Biochemist: The target is a cupin type-2 domain-containing protein, with this sequence: MPVVRSSEGVTHEIHGARFVSYASPRVGSRELCAWRGEIPAGTKAPAHTVDREEVFHLLTGELLITLDGRTERVTAGDTVIIGSGATLAVENPTDRTATSWVTTSVGLTAELADGTRITPPWAN

The starting minibinder is: QRLNLTAEERRELRALAERLLASDYEEQRRLFRAQLERYQEAGETPGDGYTLLMYAYAYFLEYKGDPEKRRRFLRLFLESVETGEDDFHRFQ

This is the structural model for those sequences.
Amino acid sequence: MPVVRSSEGVTHEIHGARFVSYASPRVGSRELCAWRGEIPAGTKAPAHTVDREEVFHLLTGELLITLDGRTERVTAGDTVIIGSGATLAVENPTDRTATSWVTTSVGLTAELADGTRITPPWAN
Amino acid sequence: QRLNLTAEERRELRALAERLLASDYEEQRRLFRAQLERYQEAGETPGDGYTLLMYAYAYFLEYKGDPEKRRRFLRLFLESVETGEDDFHRFQ
Repeated sequence: MPVVRSSEGVTHEIHGARFVSYASPRVGSRELCAWRGEIPAGTKAPAHTVDREEVFHLLTGELLITLDGRTERVTAGDTVIIGSGATLAVENPTDRTATSWVTTSVGLTAELADGTRITPPWAN
Repeated sequence: QRLNLTAEERRELRALAERLLASDYEEQRRLFRAQLERYQEAGETPGDGYTLLMYAYAYFLEYKGDPEKRRRFLRLFLESVETGEDDFHRFQ
């Protein structure tokens, strides 16, 4: 039975944010990937469009999440379902880091405002 | 957190940032996209260089209508490459 221990996650640190992938092809999953995300105080992330459904669960803190132009306040314990093709922007307007658990399909890509496609490393 | 860039990555990204600062918007877009393509063609490298570049381009696109802010952001990008410190999320 494959168990990914808490020490075995693949860490991606950039822009003060930290993403730790605990499920991906690199650690043995085939259909789903999952990561823990740390979203620093004051973050206002650029909008992007995802090509796979994401389930975003907030573990600690508070965020403003804009999904297809509609902004909602998300607090610890809340879950956001981001449909395939949705445009997402995340802001942490607080003075504390927010932490999340995110699950999506292996092979997720994101599309930037000009149509440029990128592959976030924590999702592959 | 400090960026973990190889010496080759640092040289390439510094050269990119310097060219961006000397270019107009359309050339800036072309240069960014070309560098992203080079990373993607090198076979799914999940390093800090690619991550820095994809975030930099994502922020850059937000500033399309504000040339002064775009220039200030590109200077921050160059500084991030040179120092290994990165605070894009706090850029105003």

Structural biologist: Every structure and outcome here is a computed view of the interface, and none is a laboratory measurement.

Biochemist: The first round makes two replacements in the binder's third helix, M54G and L61K. What happens?

Structural biologist: They are predicted to destabilize the complex severely, so the starting sequence remains the working design. M54 lies against the target's I118, P120, P121 and W122, and L61 against its L112, A113 and D114. The variant cannot be placed reliably. Removing one nonpolar side chain and putting a charge in place of another plausibly undermines both patches, though their shares are unknown.

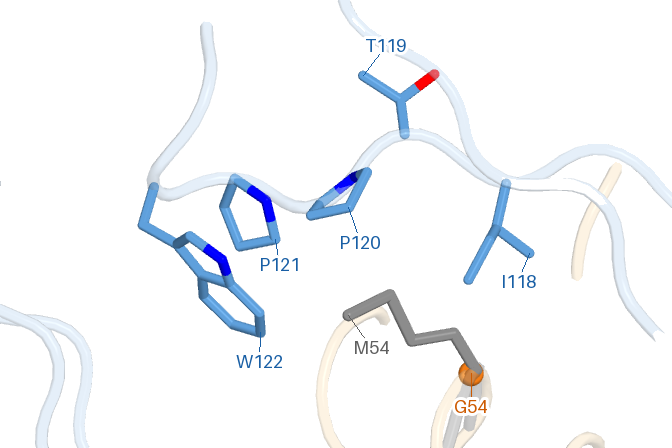
M54G overlaid on the earlier pose near target I118, P120, P121 and W122, with the old side chain gray, the new orange and the target blue. Each close-up shows one of several predicted models, with close polar atoms joined by dashes; the text follows the consensus of the predictions, so the two can differ.

Biochemist: What about P46H, in the loop before that helix, with T51M inside it?

Structural biologist: The pair is expected to enhance affinity and is carried forward. The binder's proline only grazes target R26 and P121, whereas histidine rests on both and hydrogen-bonds to the backbone of N124. T51 reaches just the target's I14, while the longer, flexible methionine adds H12, P121 and W122. Either could supply the gain.

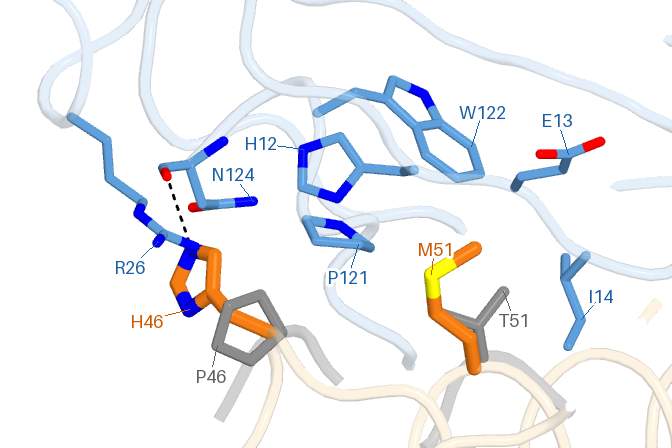
T51M and P46H with target H12, I14, R26, P121, W122 and N124.

Biochemist: And R33K, in the second helix?

Structural biologist: It is predicted to be neutral, so arginine stays. R33 forms a salt bridge with target D114 and a hydrogen bond with T116, while lysine hardly reaches either. Those links seem dispensable, at least with a positive charge still present.

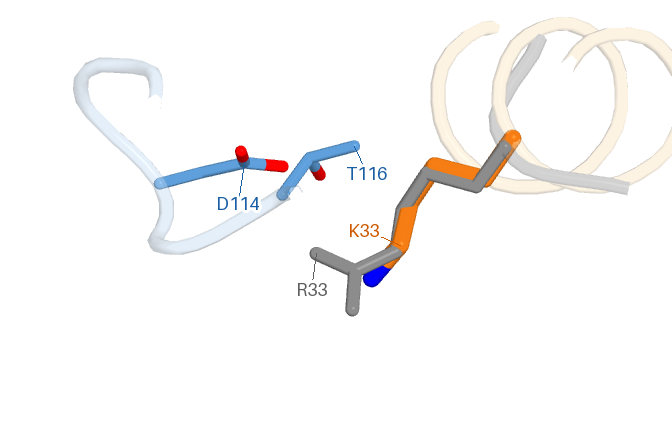
R33K beside target D114 and T116.

Biochemist: How do H46L, A58L and F88T fare together?

Structural biologist: The calculation disfavors them, and none is kept. Leucine 46 retains target P121 but loses R26 and the N124 hydrogen bond. Leucine 58, in the third helix, meets the same target P46 and L112 as alanine. In the C-terminal loop, threonine trades packing on target H15 for a hydrogen bond. The binder's R33 salt bridge also disappears, so there are several possible causes.

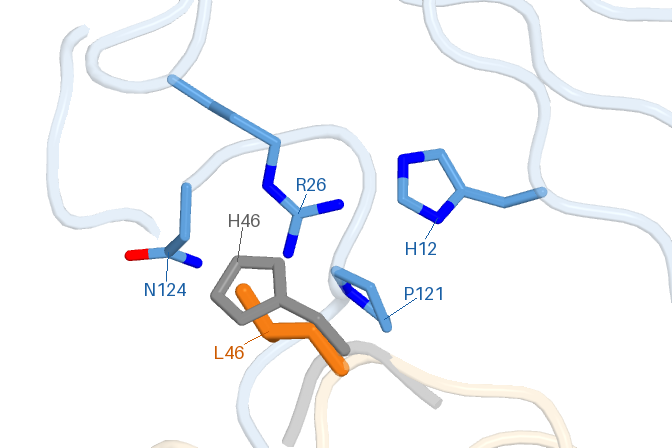
H46L with target H12, R26, P121 and N124.

Biochemist: What comes of R33Y with Y50F?

Structural biologist: This variant is inferior by the score and is set aside. Tyrosine 33 leans on target T116 but cannot form a salt bridge. In the third helix, Y50 hydrogen-bonds to target T119, while phenylalanine, lacking the hydroxyl, only brushes that stretch. Binder Q40 gains backbone hydrogen bonds nearby, but H46 loses its own. Since lysine 33 is tolerated, I suspect the missing hydroxyl or charge more than the salt bridge itself.

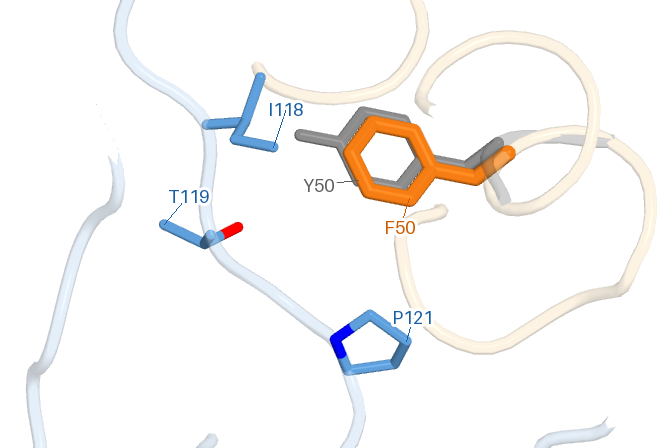
Y50F near target I118, T119 and P121.

Biochemist: Next come R29Q and E37Q in the second helix, with Y55F in the third.

Structural biologist: These are predicted to stabilize the complex, and all three join the working design. Q29 hydrogen-bonds to target D114 in place of arginine's salt bridge. Position 37 has no lasting partner either way. F55 keeps tyrosine's contacts with target I14, H15 and W122 and adds F19. That largely nonpolar patch suits a plain ring, but no single replacement can take the credit.

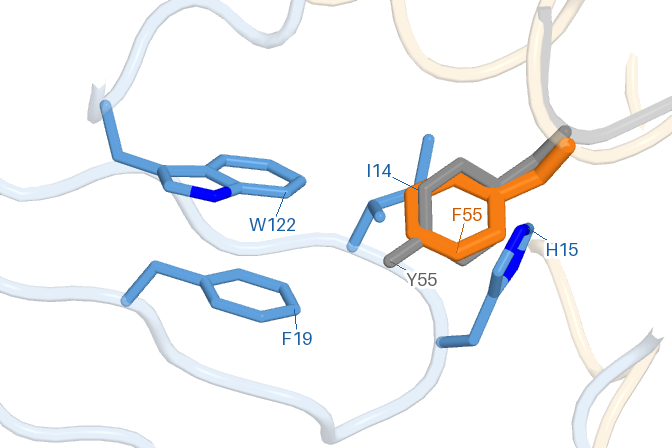
Y55F among target I14, H15, F19 and W122.

Biochemist: Does K64A, in the loop after the third helix, change anything?

Structural biologist: The calculation shows no real preference, and lysine remains. Neither residue holds a contact with the target. The hydrogen bond from binder Q29 to target D114 vanishes and binder L36 meets target I118, without evident consequence.

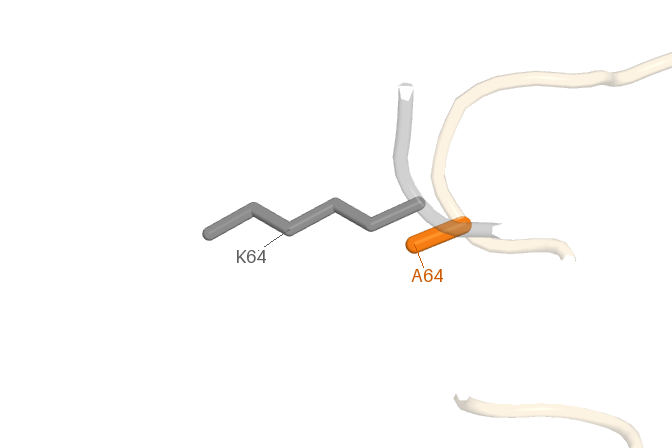
K64A, with no target residue close enough to show.

Biochemist: What does A58E do?

Structural biologist: It is expected to reduce affinity, so alanine stays. Both side chains sit against target P46 and L112. I infer that a carboxylate is costly to bury between those nonpolar residues. Leucine here also belongs to an inferior variant, so size may matter too.

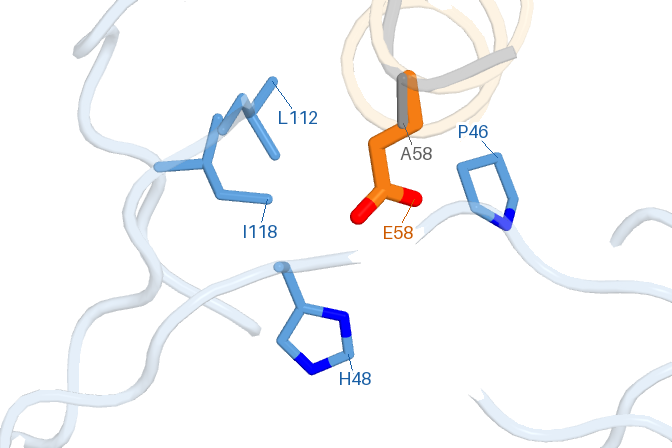
A58E with target P46, H48, L112 and I118.

Biochemist: And D86I, in the C-terminal loop?

Structural biologist: It is predicted to be neutral and is not adopted. Aspartate touches target I14 and H15 and hydrogen-bonds to the latter, while isoleucine simply rests on H15. Nonpolar contact can apparently stand in for that bond.

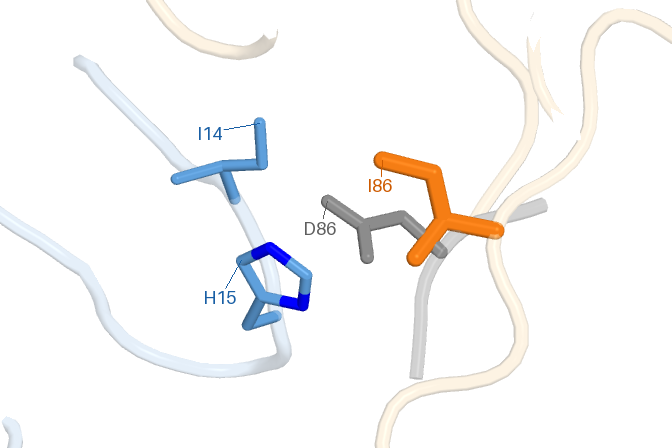
D86I beside target I14 and H15.

Biochemist: How about Q1Y at the N-terminus, together with Y50W and F88Q?

Structural biologist: The set is about level by the score, leaving the working design unchanged. Tyrosine 1 lies on target E13, as glutamine does. Tryptophan 50 preserves the hydrogen bond to the target's T119 backbone and adds I118; unlike phenylalanine, it carries a donor. Glutamine 88 still touches target H15. Gains and losses could be cancelling.

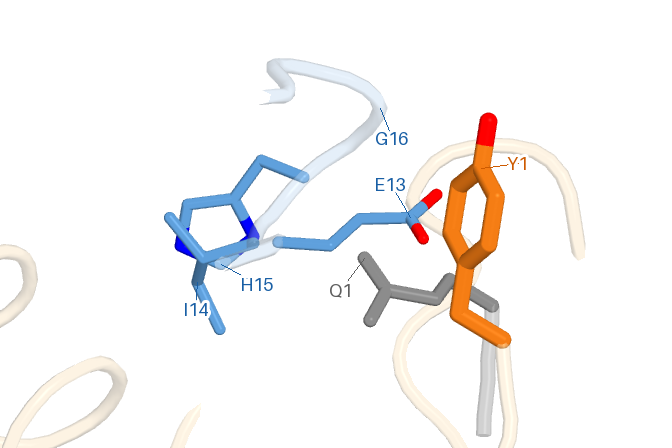
Q1Y near target E13, I14, H15 and G16.

Biochemist: What if that first residue gets Q1N alone?

Structural biologist: Affinity is expected to stay much the same, and glutamine is retained. The shorter amide still touches target E13 and adds a hydrogen bond to its backbone. A bond from a probably mobile chain end may be worth little.

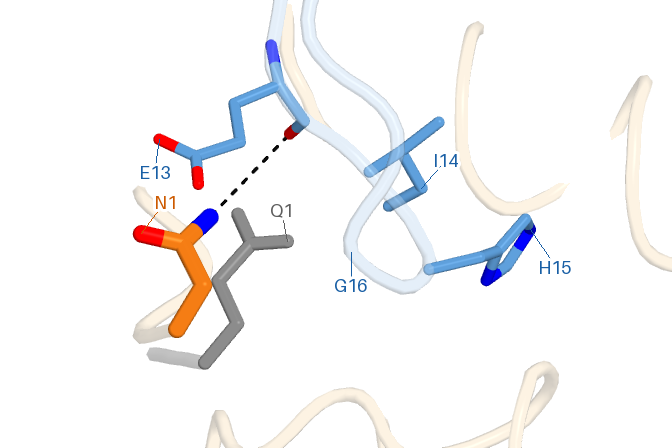
Q1N near target E13, I14, H15 and G16.

Biochemist: What is the result for L76V, in the fourth helix?

Structural biologist: It is predicted to be beneficial and enters the working design. Neither leucine nor valine makes a persistent contact with the target, and elsewhere binder H89 merely leaves target H15. The contacts do not explain the gain. Altered packing within the binder is one possibility.

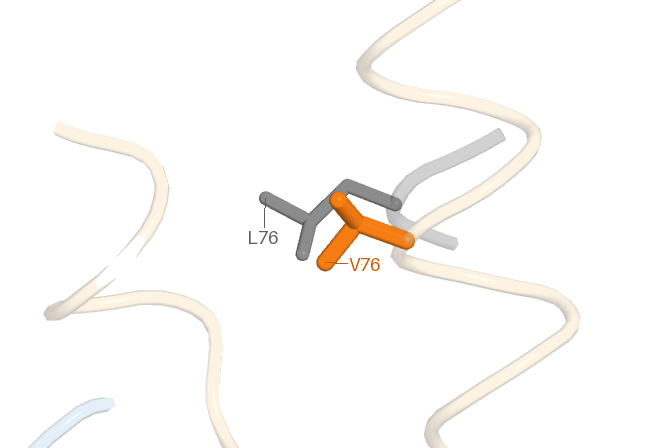
L76V, with no target residue within drawing distance.

Biochemist: Back in the third helix, how does E62Y do?

Structural biologist: The calculation rates it about equal, so glutamate stays. Either side chain lies against target P46. Binder Y59 gains a hydrogen bond to the target's K44 backbone, and Y57 reaches its L112, with no net benefit. This position seems to accept quite different chemistry.

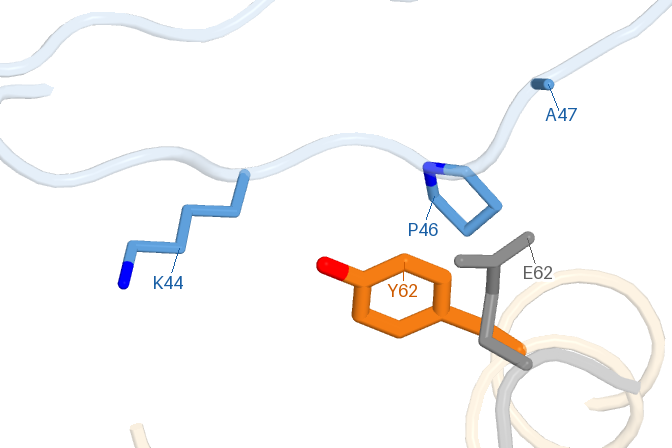
E62Y with target K44, P46 and A47.

Biochemist: And Y59Q, one turn earlier?

Structural biologist: It is predicted to be neutral, and tyrosine is kept. The ring contacts target H15 and P46, whereas glutamine only skims K44 and P46. That packing may contribute little, or be offset as binder Y57 again meets target L112.

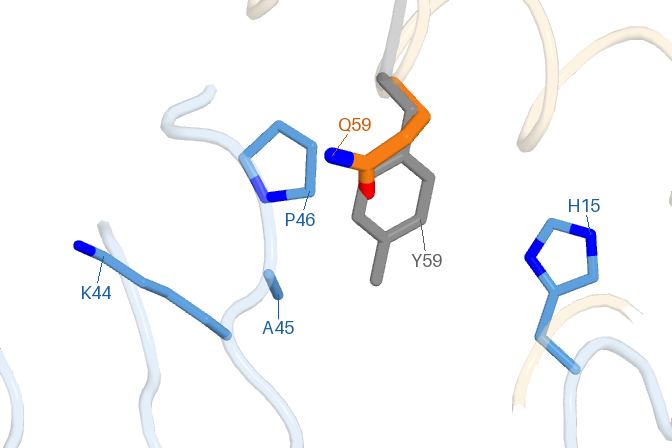
Y59Q near target H15, K44, A45 and P46.

Biochemist: What follows from L52F and Y57W in that helix, plus Q92A at the C-terminus?

Structural biologist: They are expected to reduce affinity sharply and are dropped. Phenylalanine 52 adds target H15 to leucine's contact with I14. Tryptophan 57 adds target L112 and hydrogen-bonds to T116 instead of D114, which also loses its bond from binder Q29. Alanine 92 gives up a faint touch on target G42. The larger rings may fit poorly despite reaching more residues, but the cause is not isolated.

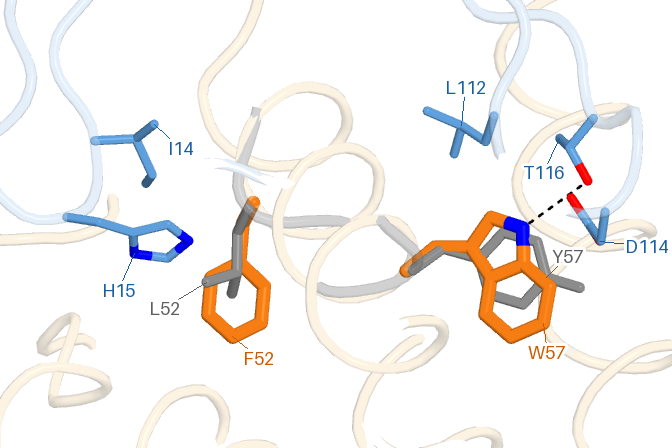
Y57W and L52F with target I14, H15, L112, D114 and T116.

Biochemist: What does restoring tyrosine with F55Y show?

Structural biologist: It is neither superior nor inferior by the score, so F55 remains. Tyrosine loses target F19 but holds I14, H15 and W122. Either ring serves, which cautions against crediting the earlier three-replacement gain to Y55F.

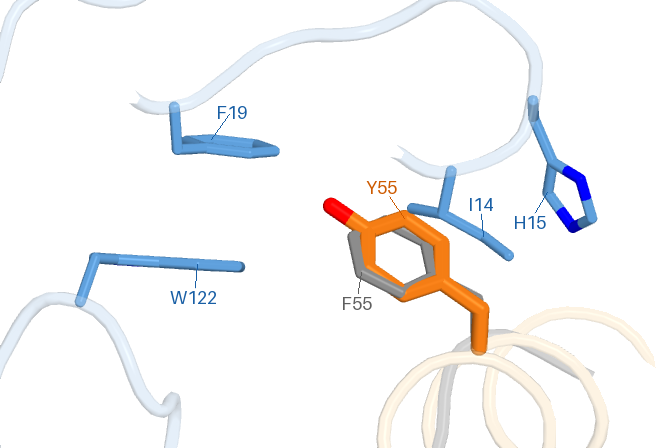
F55Y among target I14, H15, F19 and W122.

Biochemist: And F55L, paired with H89M in the C-terminal loop?

Structural biologist: That combination is predicted to be deleterious and is not retained. Of phenylalanine's four target partners, leucine keeps only I14. Methionine 89 touches target H15, where histidine has no stable contact. The missing ring is the likelier cause, though the two are not separated.

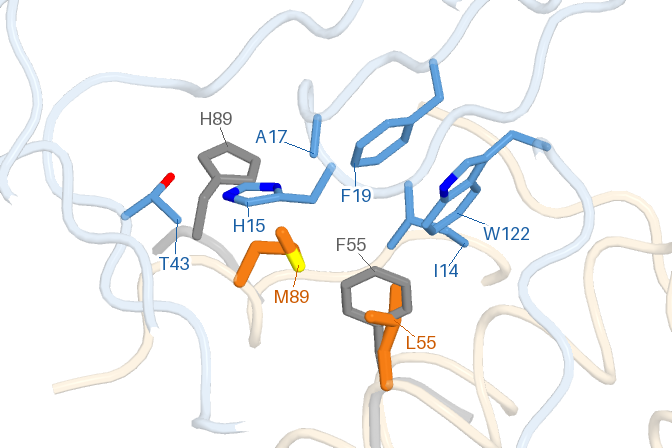
F55L and H89M with target I14, H15, A17, F19, T43 and W122.

Biochemist: How does F88L fare?

Structural biologist: It is disfavored by the calculation, so phenylalanine stays. Both residues contact target H15, leaving the loss without a clear explanation. A flat group may lie better against histidine than a branched one. That would fit the results with glutamine and threonine, although both come with other replacements.

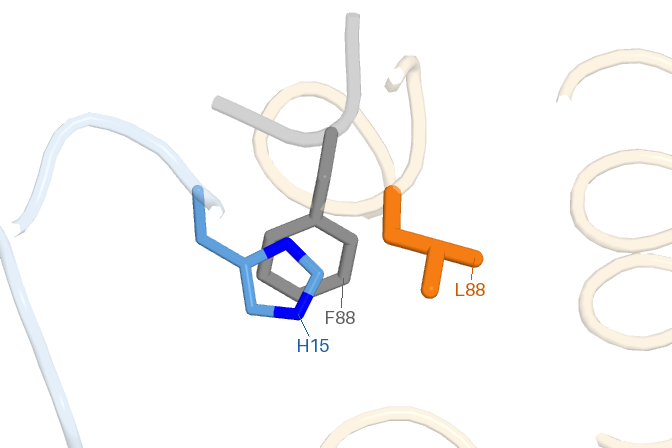
F88L beside target H15.

Biochemist: Which design is best overall?

Structural biologist: The one carrying R29Q, E37Q, P46H, T51M, Y55F and L76V. It is far superior to the start by the score, with a confidently predicted interface: QRLNLTAEERRELRALAERLLASDYEEQQRLFRAQLQRYQEAGETHGDGYMLLMFAYAYFLEYKGDPEKRRRFLRVFLESVETGEDDFHRFQ

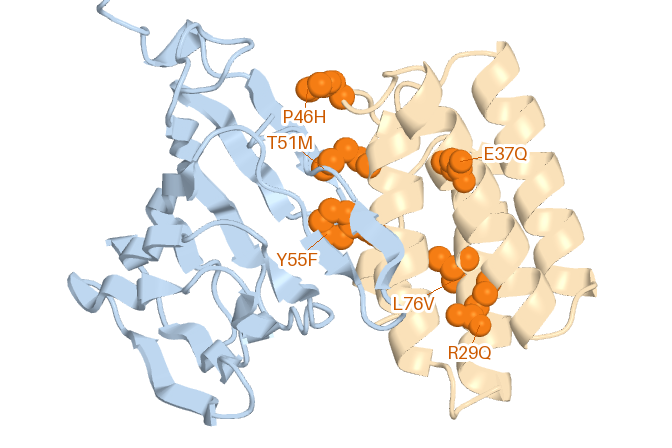
The final complex, with the target pale blue, the binder pale orange and changed side chains as orange spheres.

Biochemist: So what does this target want from a binder?

Structural biologist: The predictions favor a largely nonpolar face on the third helix. Methionines at 51 and 54 and phenylalanine or tyrosine at 55 gather around the target's W122, extending to its I14 and its P120 and P121. Binder L52 also covers target I14, a small A58 fits against target P46 and L112, and L61 continues along L112 to D114.

Around that face, the favored designs have histidine at 46 reaching the target's N124 backbone, a hydrogen-bonding aromatic at 50 for its T119, and Y57 for its D114. F88 lies on target H15, and valine is preferred to leucine at 76, away from the interface. Positions 1, 59, 62, 64 and 86 tolerate the replacements tried, and 33 accepts either arginine or lysine.

The calculations argue against glutamate at 58 and leucine at 88. On evidence from combined replacements only, they also disfavor glycine at 54 with lysine at 61, larger rings at 52 and 57 together, and losing the ring at 55 or the donor at 50.